Engineer: The target is a WecB/TagA/CpsF family glycosyltransferase from Paraburkholderia.

Target sequence: MTKFSIFGLEIIASASPEELASQLINANSRYAVSLNPEIISTAFQNSEYRHTIERADNIFADGAGIVWAVRRKYSARIARVPGCEVWEELMRIAYQKSLPVYLIGSSSSTVAATANKLRENIGTPICGFRDGYFAESELDQICQEIAKLEPRIVTVALGSPRQDFFIEHCRQTHPECLYLGVGGTFDAYAGHVKRAPEIWQKMNLEWLFRVVMQPSRIKRQGARLRFAVAVLTGLF

Starting binder: DSEELAEELAKAYNELKEEGIEDPVEFNLEFNKRAVEILADFFEREKEKGKKPKVDPSFFEQLKKLLNEIDTEEFKYVYEMFA

A model of the two together, with the target as the first chain:
Amino acid sequence: MTKFSIFGLEIIASASPEELASQLINANSRYAVSLNPEIISTAFQNSEYRHTIERADNIFADGAGIVWAVRRKYSARIARVPGCEVWEELMRIAYQKSLPVYLIGSSSSTVAATANKLRENIGTPICGFRDGYFAESELDQICQEIAKLEPRIVTVALGSPRQDFFIEHCRQTHPECLYLGVGGTFDAYAGHVKRAPEIWQKMNLEWLFRVVMQPSRIKRQGARLRFAVAVLTGLF
Amino acid sequence: DSEELAEELAKAYNELKEEGIEDPVEFNLEFNKRAVEILADFFEREKEKGKKPKVDPSFFEQLKKLLNEIDTEEFKYVYEMFA
Repeated sequence: MTKFSIFGLEIIASASPEELASQLINANSRYAVSLNPEIISTAFQNSEYRHTIERADNIFADGAGIVWAVRRKYSARIARVPGCEVWEELMRIAYQKSLPVYLIGSSSSTVAATANKLRENIGTPICGFRDGYFAESELDQICQEIAKLEPRIVTVALGSPRQDFFIEHCRQTHPECLYLGVGGTFDAYAGHVKRAPEIWQKMNLEWLFRVVMQPSRIKRQGARLRFAVAVLTGLF
Repeated sequence: DSEELAEELAKAYNELKEEGIEDPVEFNLEFNKRAVEILADFFEREKEKGKKPKVDPSFFEQLKKLLNEIDTEEFKYVYEMFA
């Protein structure tokens, strides 16, 4: 398994989401991180977070920016392995092997819709799910409830850094499980994505429209730009 | 105001088409450079009208610099990164 060091993080190269998902299950991996420029930017600003993700069993190249960084640093061409596709493959494997899955994060309606779609389209054995709107005082109780259900896979849609801190906490009570932070995957799977007006699409400017017109993206795009500057300067 | 922005982008697109760039990726990179300039100017005009800008003008300046420093192969990755 080929490994690369990007910004002090050791990432693994995989040929596809299917291959990576199989490797995570077969190796009994307990904590995987889908790496993107935002995670790297957050890790630079928060050493506790950096140390948390450094403890992952597997870190893989989710974002095109990571693939670009590997190409610039090592002259190597690796495949992009989108975290949402790895997640969906894990849901298929869970059905095939009868592995219970727990979902946590997003709004109550979104996570419920995600669970329903997984059951209908794949047959994934969902043992429980919960929205991401809970107080810190509830954290121990939530992790105990998850442990009681004995999931084999827990997918966490709380965003960075919160999702990885949550995973670290839950692993204390239920360590025999694959944890994966999935960010906005539930929203995407449930179909909650705004489309650019037709004129922007015709001009192939949809990415720029998203930067400009979607306020939830503005902070993330700043992090991506800082990442890009670091890659151009060779400080990675 | 969004109709005005769309017209400016369309005009720049058509002007660029007349320059005869045959490689589609090279054309897209050049057009996106111009689009970023148009957006930067647009949001500066909105700020001058007293409206609160959605994006810091320095963001567009850094984005212009990035697009000017990458080749067409790199543009494919950078494009996906911001998507």

Analyst: All structures and binding outcomes here are computed predictions, not measurements.

Engineer: Is binding predicted to be better or worse after A35V and I70T?

Analyst: Neither, it should be similar. In helix 2, valine keeps alanine's contact with target L205 and also reaches L208. Threonine, in a loop, loses isoleucine's faint touch on target W68 and L232. Neither mutation is kept.

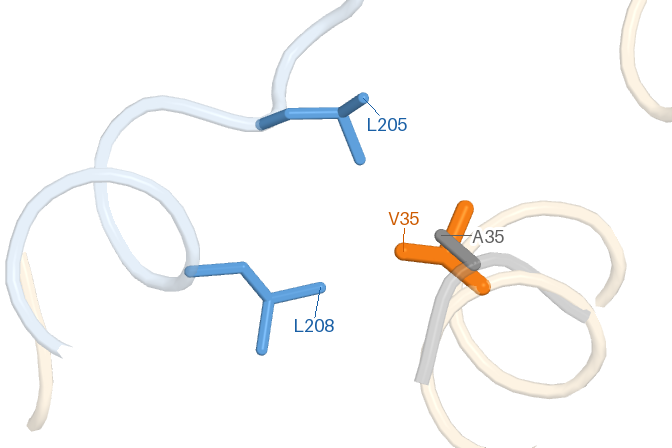
A35V beside target L205 and L208, with the old side chain gray, the new one orange and target residues blue. Throughout, dashed lines are the polar contacts of just the one model drawn; the text goes by what most predictions agree on, which may be fewer bonds.

Engineer: Say what K54F with Y79M does to the modelled interaction.

Analyst: It tightens it, giving a new running best. In its loop, lysine only grazes the target, whereas phenylalanine rests against target V212, M213, P215 and I218. In helix 4, methionine keeps tyrosine's contact with target W207. A ring on that hydrophobic patch plausibly helps, though neither mutation is tried alone.

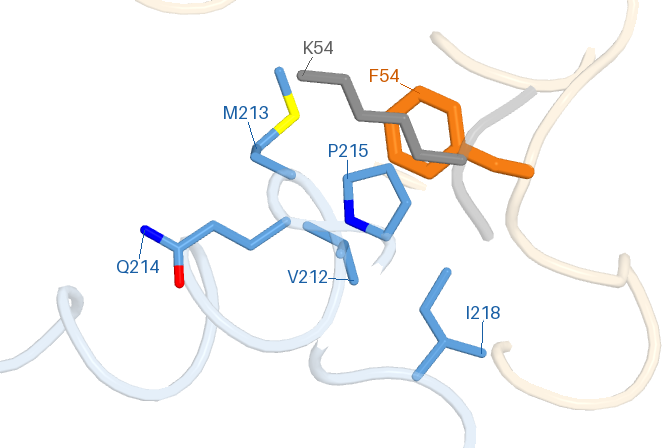
K54F with target V212, M213, P215 and I218.

Engineer: True or false: the E69Y, F82Y design is predicted to bind less tightly than the running best.

Analyst: True, far less, and it cannot be placed reliably on the target. Beforehand, E69 in helix 3 touches target L232, while F82 in helix 4 nestles among target W207, V211, R224 and L225. An added hydroxyl may not fit there, but either mutation could be responsible.

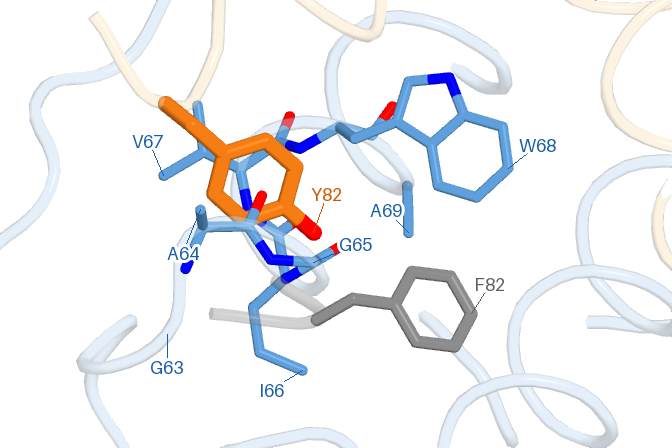
F82Y laid onto the earlier design's pose, with target G63 through A69.

Engineer: With Q62L, is the binder expected to become less sticky?

Analyst: Yes, less sticky. Glutamine in helix 3 lies against target L225 and V229, and leucine retains only L225. The greasier side chain finds no new partner, perhaps because this position favors a polar tip.

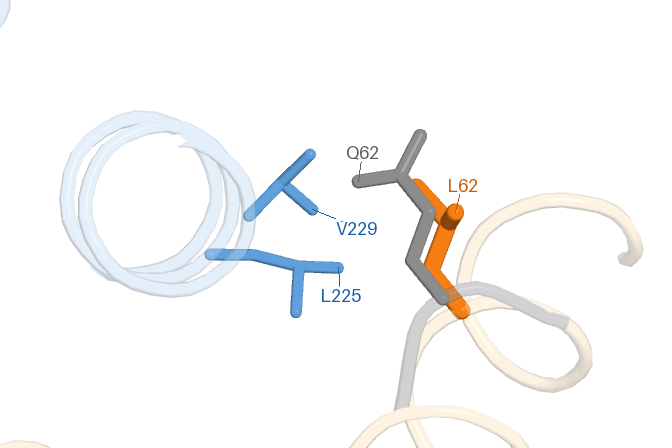
Q62L near target L225 and V229.

Engineer: Would predicted binding be better or worse after L39A?

Analyst: Better, so it joins the running best. Leucine in helix 2 touches target L208 and V212; alanine keeps just L208. Meanwhile, binder F43 reaches target V212, and binder V36 shifts from target L208 to W207. Removing bulk may let the helix settle more comfortably.

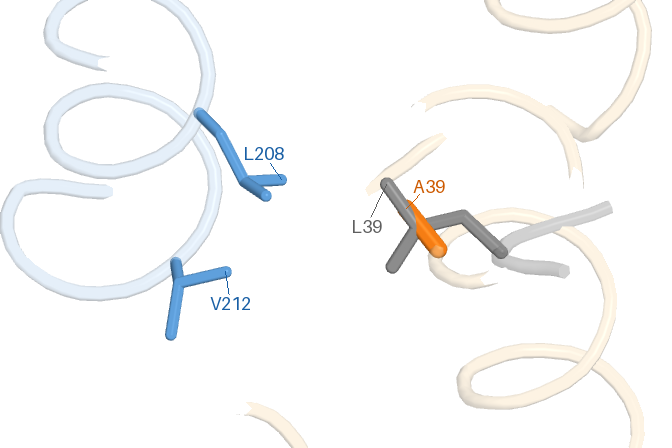
L39A facing target L208 and V212.

Engineer: What does Q62E do to the computed interaction?

Analyst: Nothing notable; it holds, and the running best stands. Glutamate leans on target L225 just as glutamine does. Their similar shapes and polar tips may explain why this swap is tolerated where leucine is not.

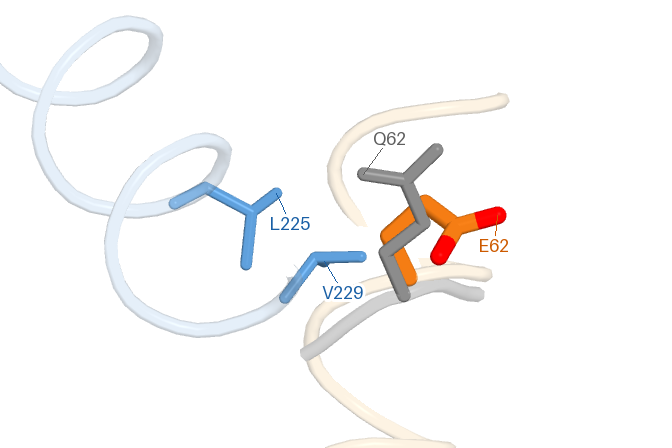
Q62E near target L225 and V229.

Engineer: True or false: M81T weakens predicted binding.

Analyst: True, by a lot. Methionine in helix 4 reaches among target P37, G65, R224 and F227. Threonine keeps P37 and R224 and hydrogen-bonds to the G65 backbone, but loses F227. That bond apparently cannot replace a long hydrophobic side chain filling the pocket.

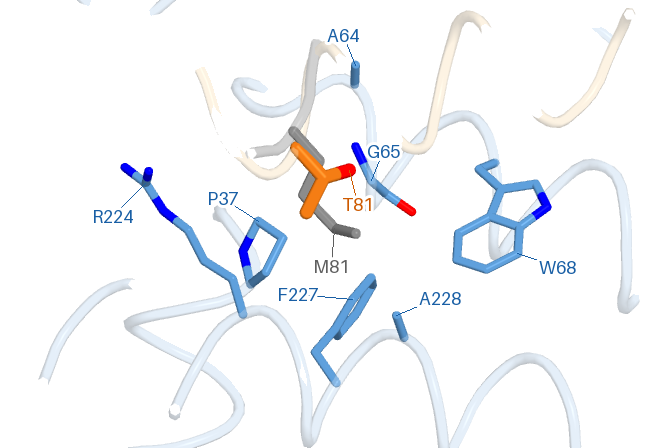
M81T among target P37, G65, R224 and F227.

Engineer: Does F54W make the binder less sticky in the prediction?

Analyst: No, about equally sticky, so phenylalanine stays. By now, that loop residue rests mainly on target P215. Tryptophan keeps this contact, adds target V212 and hydrogen-bonds to the V211 backbone. Either ring seems adequate, and the extra contacts bring no clear benefit.

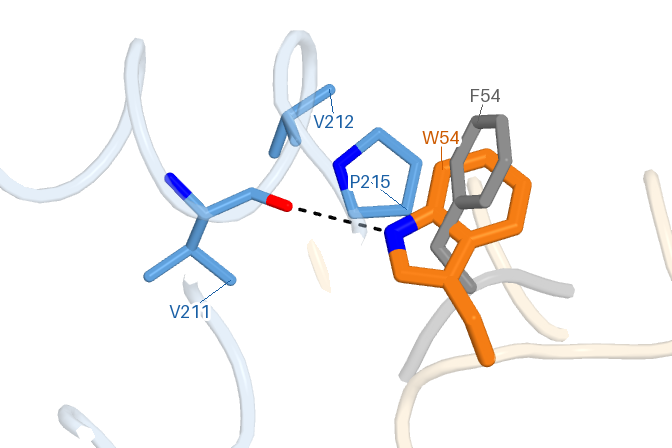
F54W with target V211, V212 and P215.

Engineer: Should modelled binding be better or worse after F60V and E73K?

Analyst: Worse, apparently. In helix 3, valine loses phenylalanine's light touch on target W207 and V211. In helix 4, lysine still touches target R71 but gives up glutamate's salt bridges to target R71 and R77. Positive charge beside arginines is a likely cost, though F60V may contribute.

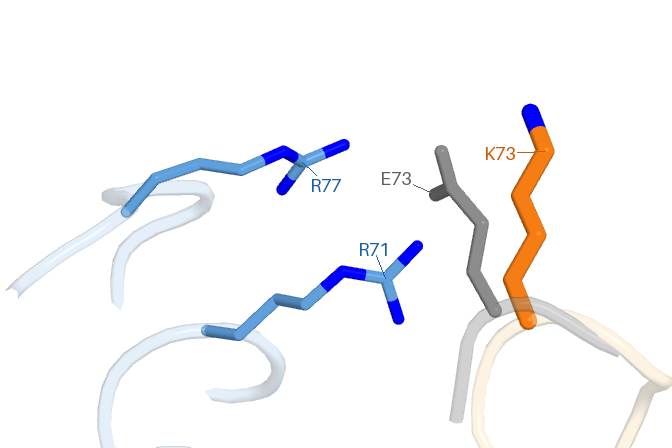
E73K beside target R71 and R77.

Engineer: Say what N32Q does to the predicted interaction.

Analyst: It tightens it, and the running best takes it on. Asparagine in helix 2 hydrogen-bonds to target W207 and the M203 backbone. Glutamine keeps both bonds and also reaches the target's N204 backbone. Its extra carbon probably positions the amide better.

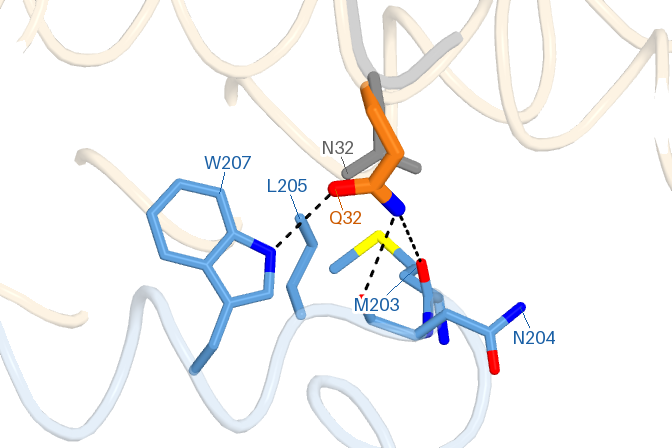
N32Q with target M203, N204 and W207.

Engineer: True or false: A6G is predicted to bind less tightly.

Analyst: False; binding is roughly equal, and alanine stays. Its methyl group in helix 1 touches target W200, which glycine merely brushes. That small contact seems dispensable.

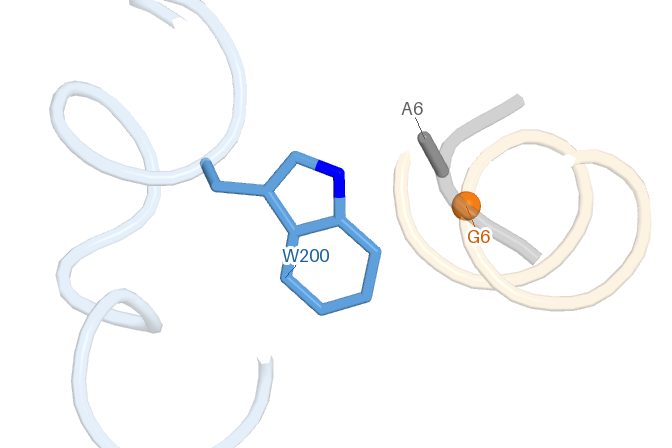
A6G next to target W200.

Engineer: With L5S and P53L, is the binder expected to be less sticky?

Analyst: Yes, much less. Leucine in helix 1 rests on target W200, and serine loses that contact. Binder A6 also leaves W200, while binder L9 and Y13 leave target M203. Loop position 53 has no lasting contact either way. Helix 1 may have lost an anchor, though removing proline could also disturb the loop.

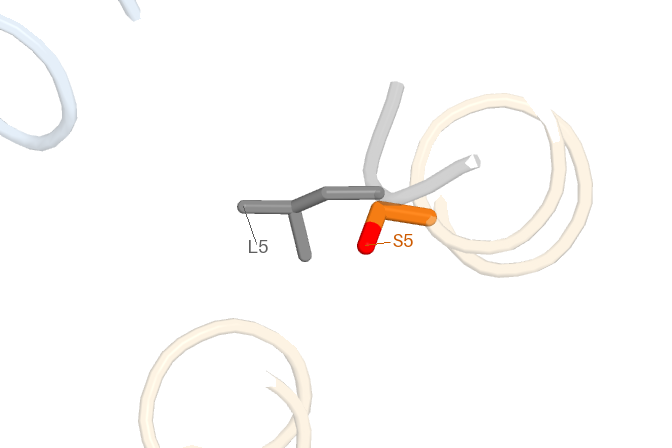
L5S, with the old binder laid onto the new pose and no target residue close enough to draw.

Engineer: Is predicted binding better or worse after E48K, V55I, Q62E and E73W?

Analyst: Better, and all four enter the running best. Tryptophan trades glutamate's salt bridges for packing against target W68, R71 and R72, while binder Y77 gains a hydrogen bond to R71. In the loop, position 55 moves from target I218 to V211. Binder E62 only skims target L225, and position 48 in helix 2 stays clear of the target. An indole suits aromatic and arginine neighbors, but its share of the gain is not isolated.

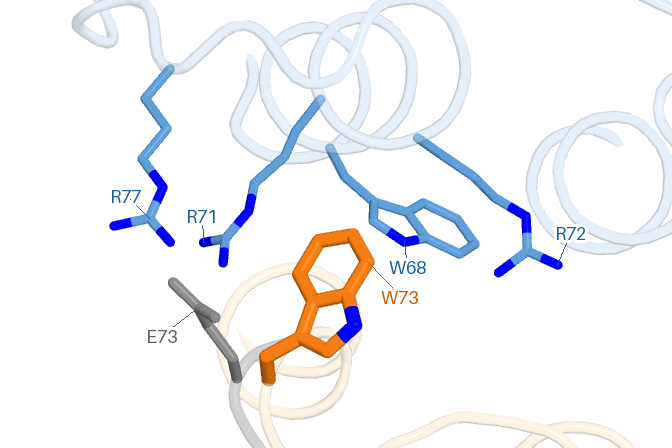
E73W with target W68, R71, R72 and R77.

Engineer: What do E69M and Y77W do to the modelled interaction?

Analyst: They loosen it. Methionine makes fuller contact with target L232 than glutamate does. In helix 4, tryptophan keeps target V67 and W68 and adds A64, but lacks tyrosine's hydrogen bond to R71. Binder W73 also slips off target R72. Those losses may outweigh the added packing.

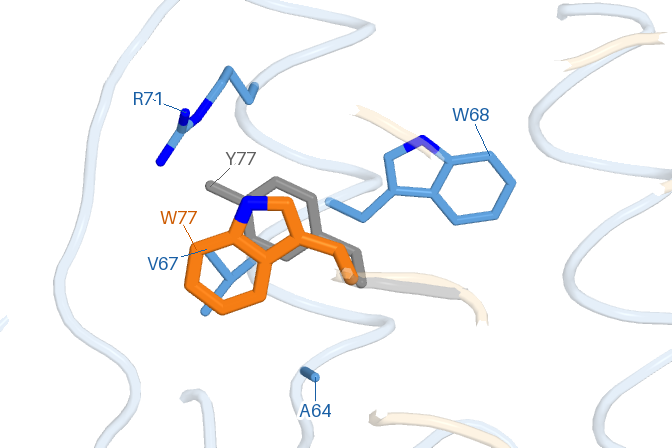
Y77W with target A64, V67, W68 and R71.

Engineer: True or false: the Y77R, V78I design has weaker predicted binding.

Analyst: True. The new arginine touches target A64 and W68 but loses V67 and the bond to R71. Next door, isoleucine meets target W68 as valine does. Binder W73 again leaves target R72. This suggests tyrosine fits especially well, although both its replacements come with another mutation.

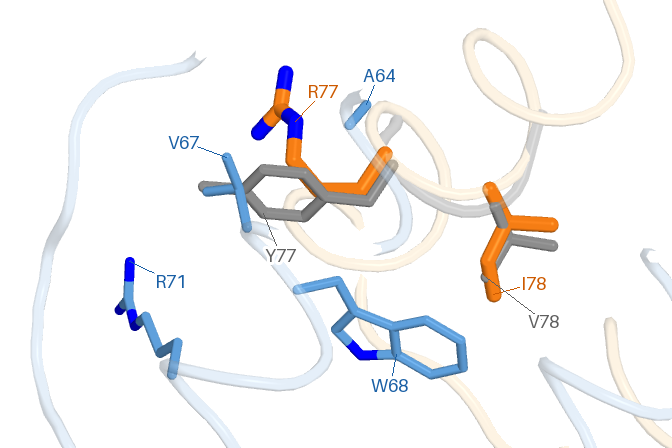
Y77R and V78I with target A64, V67, W68 and R71.

Engineer: With N28I, W73E, E74D and A83S, does the modelled binder become less sticky?

Analyst: Yes, less sticky. In helix 2, isoleucine still touches target N204 but loses asparagine's hydrogen bond to it. Glutamate at 73 restores the salt bridges to target R71 and R77 while surrendering W68 and R72, and binder Y77 loses its bond to R71. Binder D74 preserves the bonds to target W68 and R72, and terminal S83 keeps the backbone bond to target R224. Positions 28 and 73 are the likelier causes.

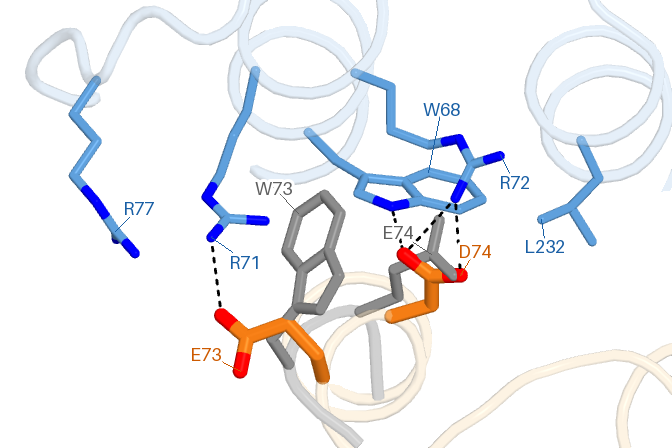
E74D and W73E with target W68, R71, R72, R77 and L232.

Engineer: Which design is best overall?

Analyst: The one carrying N32Q, L39A, E48K, K54F, V55I, Q62E, E73W and Y79M. It is predicted to bind far better than the start, with a confidently modelled interface.

Its sequence: DSEELAEELAKAYNELKEEGIEDPVEFNLEFQKRAVEIAADFFEREKKKGKKPFIDPSFFEELKKLLNEIDTWEFKYVMEMFA

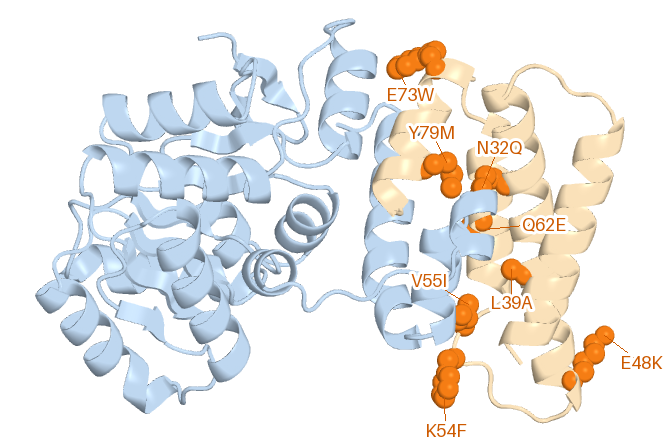
The final complex, target pale blue and binder pale orange, with side chains that differ from the start as orange spheres.

Engineer: What does this target want from a binder?

Analyst: The predictions favor hydrophobic packing supported by well-placed hydrogen bonds. Binder M81 supplies a long nonpolar side chain near target P37 and F227, and F82 supplies a ring against target R224 and L225. Around target W68 and R71, the preferred designs have aromatics at binder 73 and 77, with an acid at 74 meeting target R72.

Elsewhere, they favor leucine at binder 5 on target W200, glutamine at 32 reaching the target's M203 and N204 backbone, a small residue at 39, a ring at 54 by target P215, and a polar residue at 62.

They argue against threonine at binder 81 and leucine at 62. Less certainly, since these come with other mutations, they disfavor serine at 5, lysine at 73, tyrosine at 82 and replacing Y77.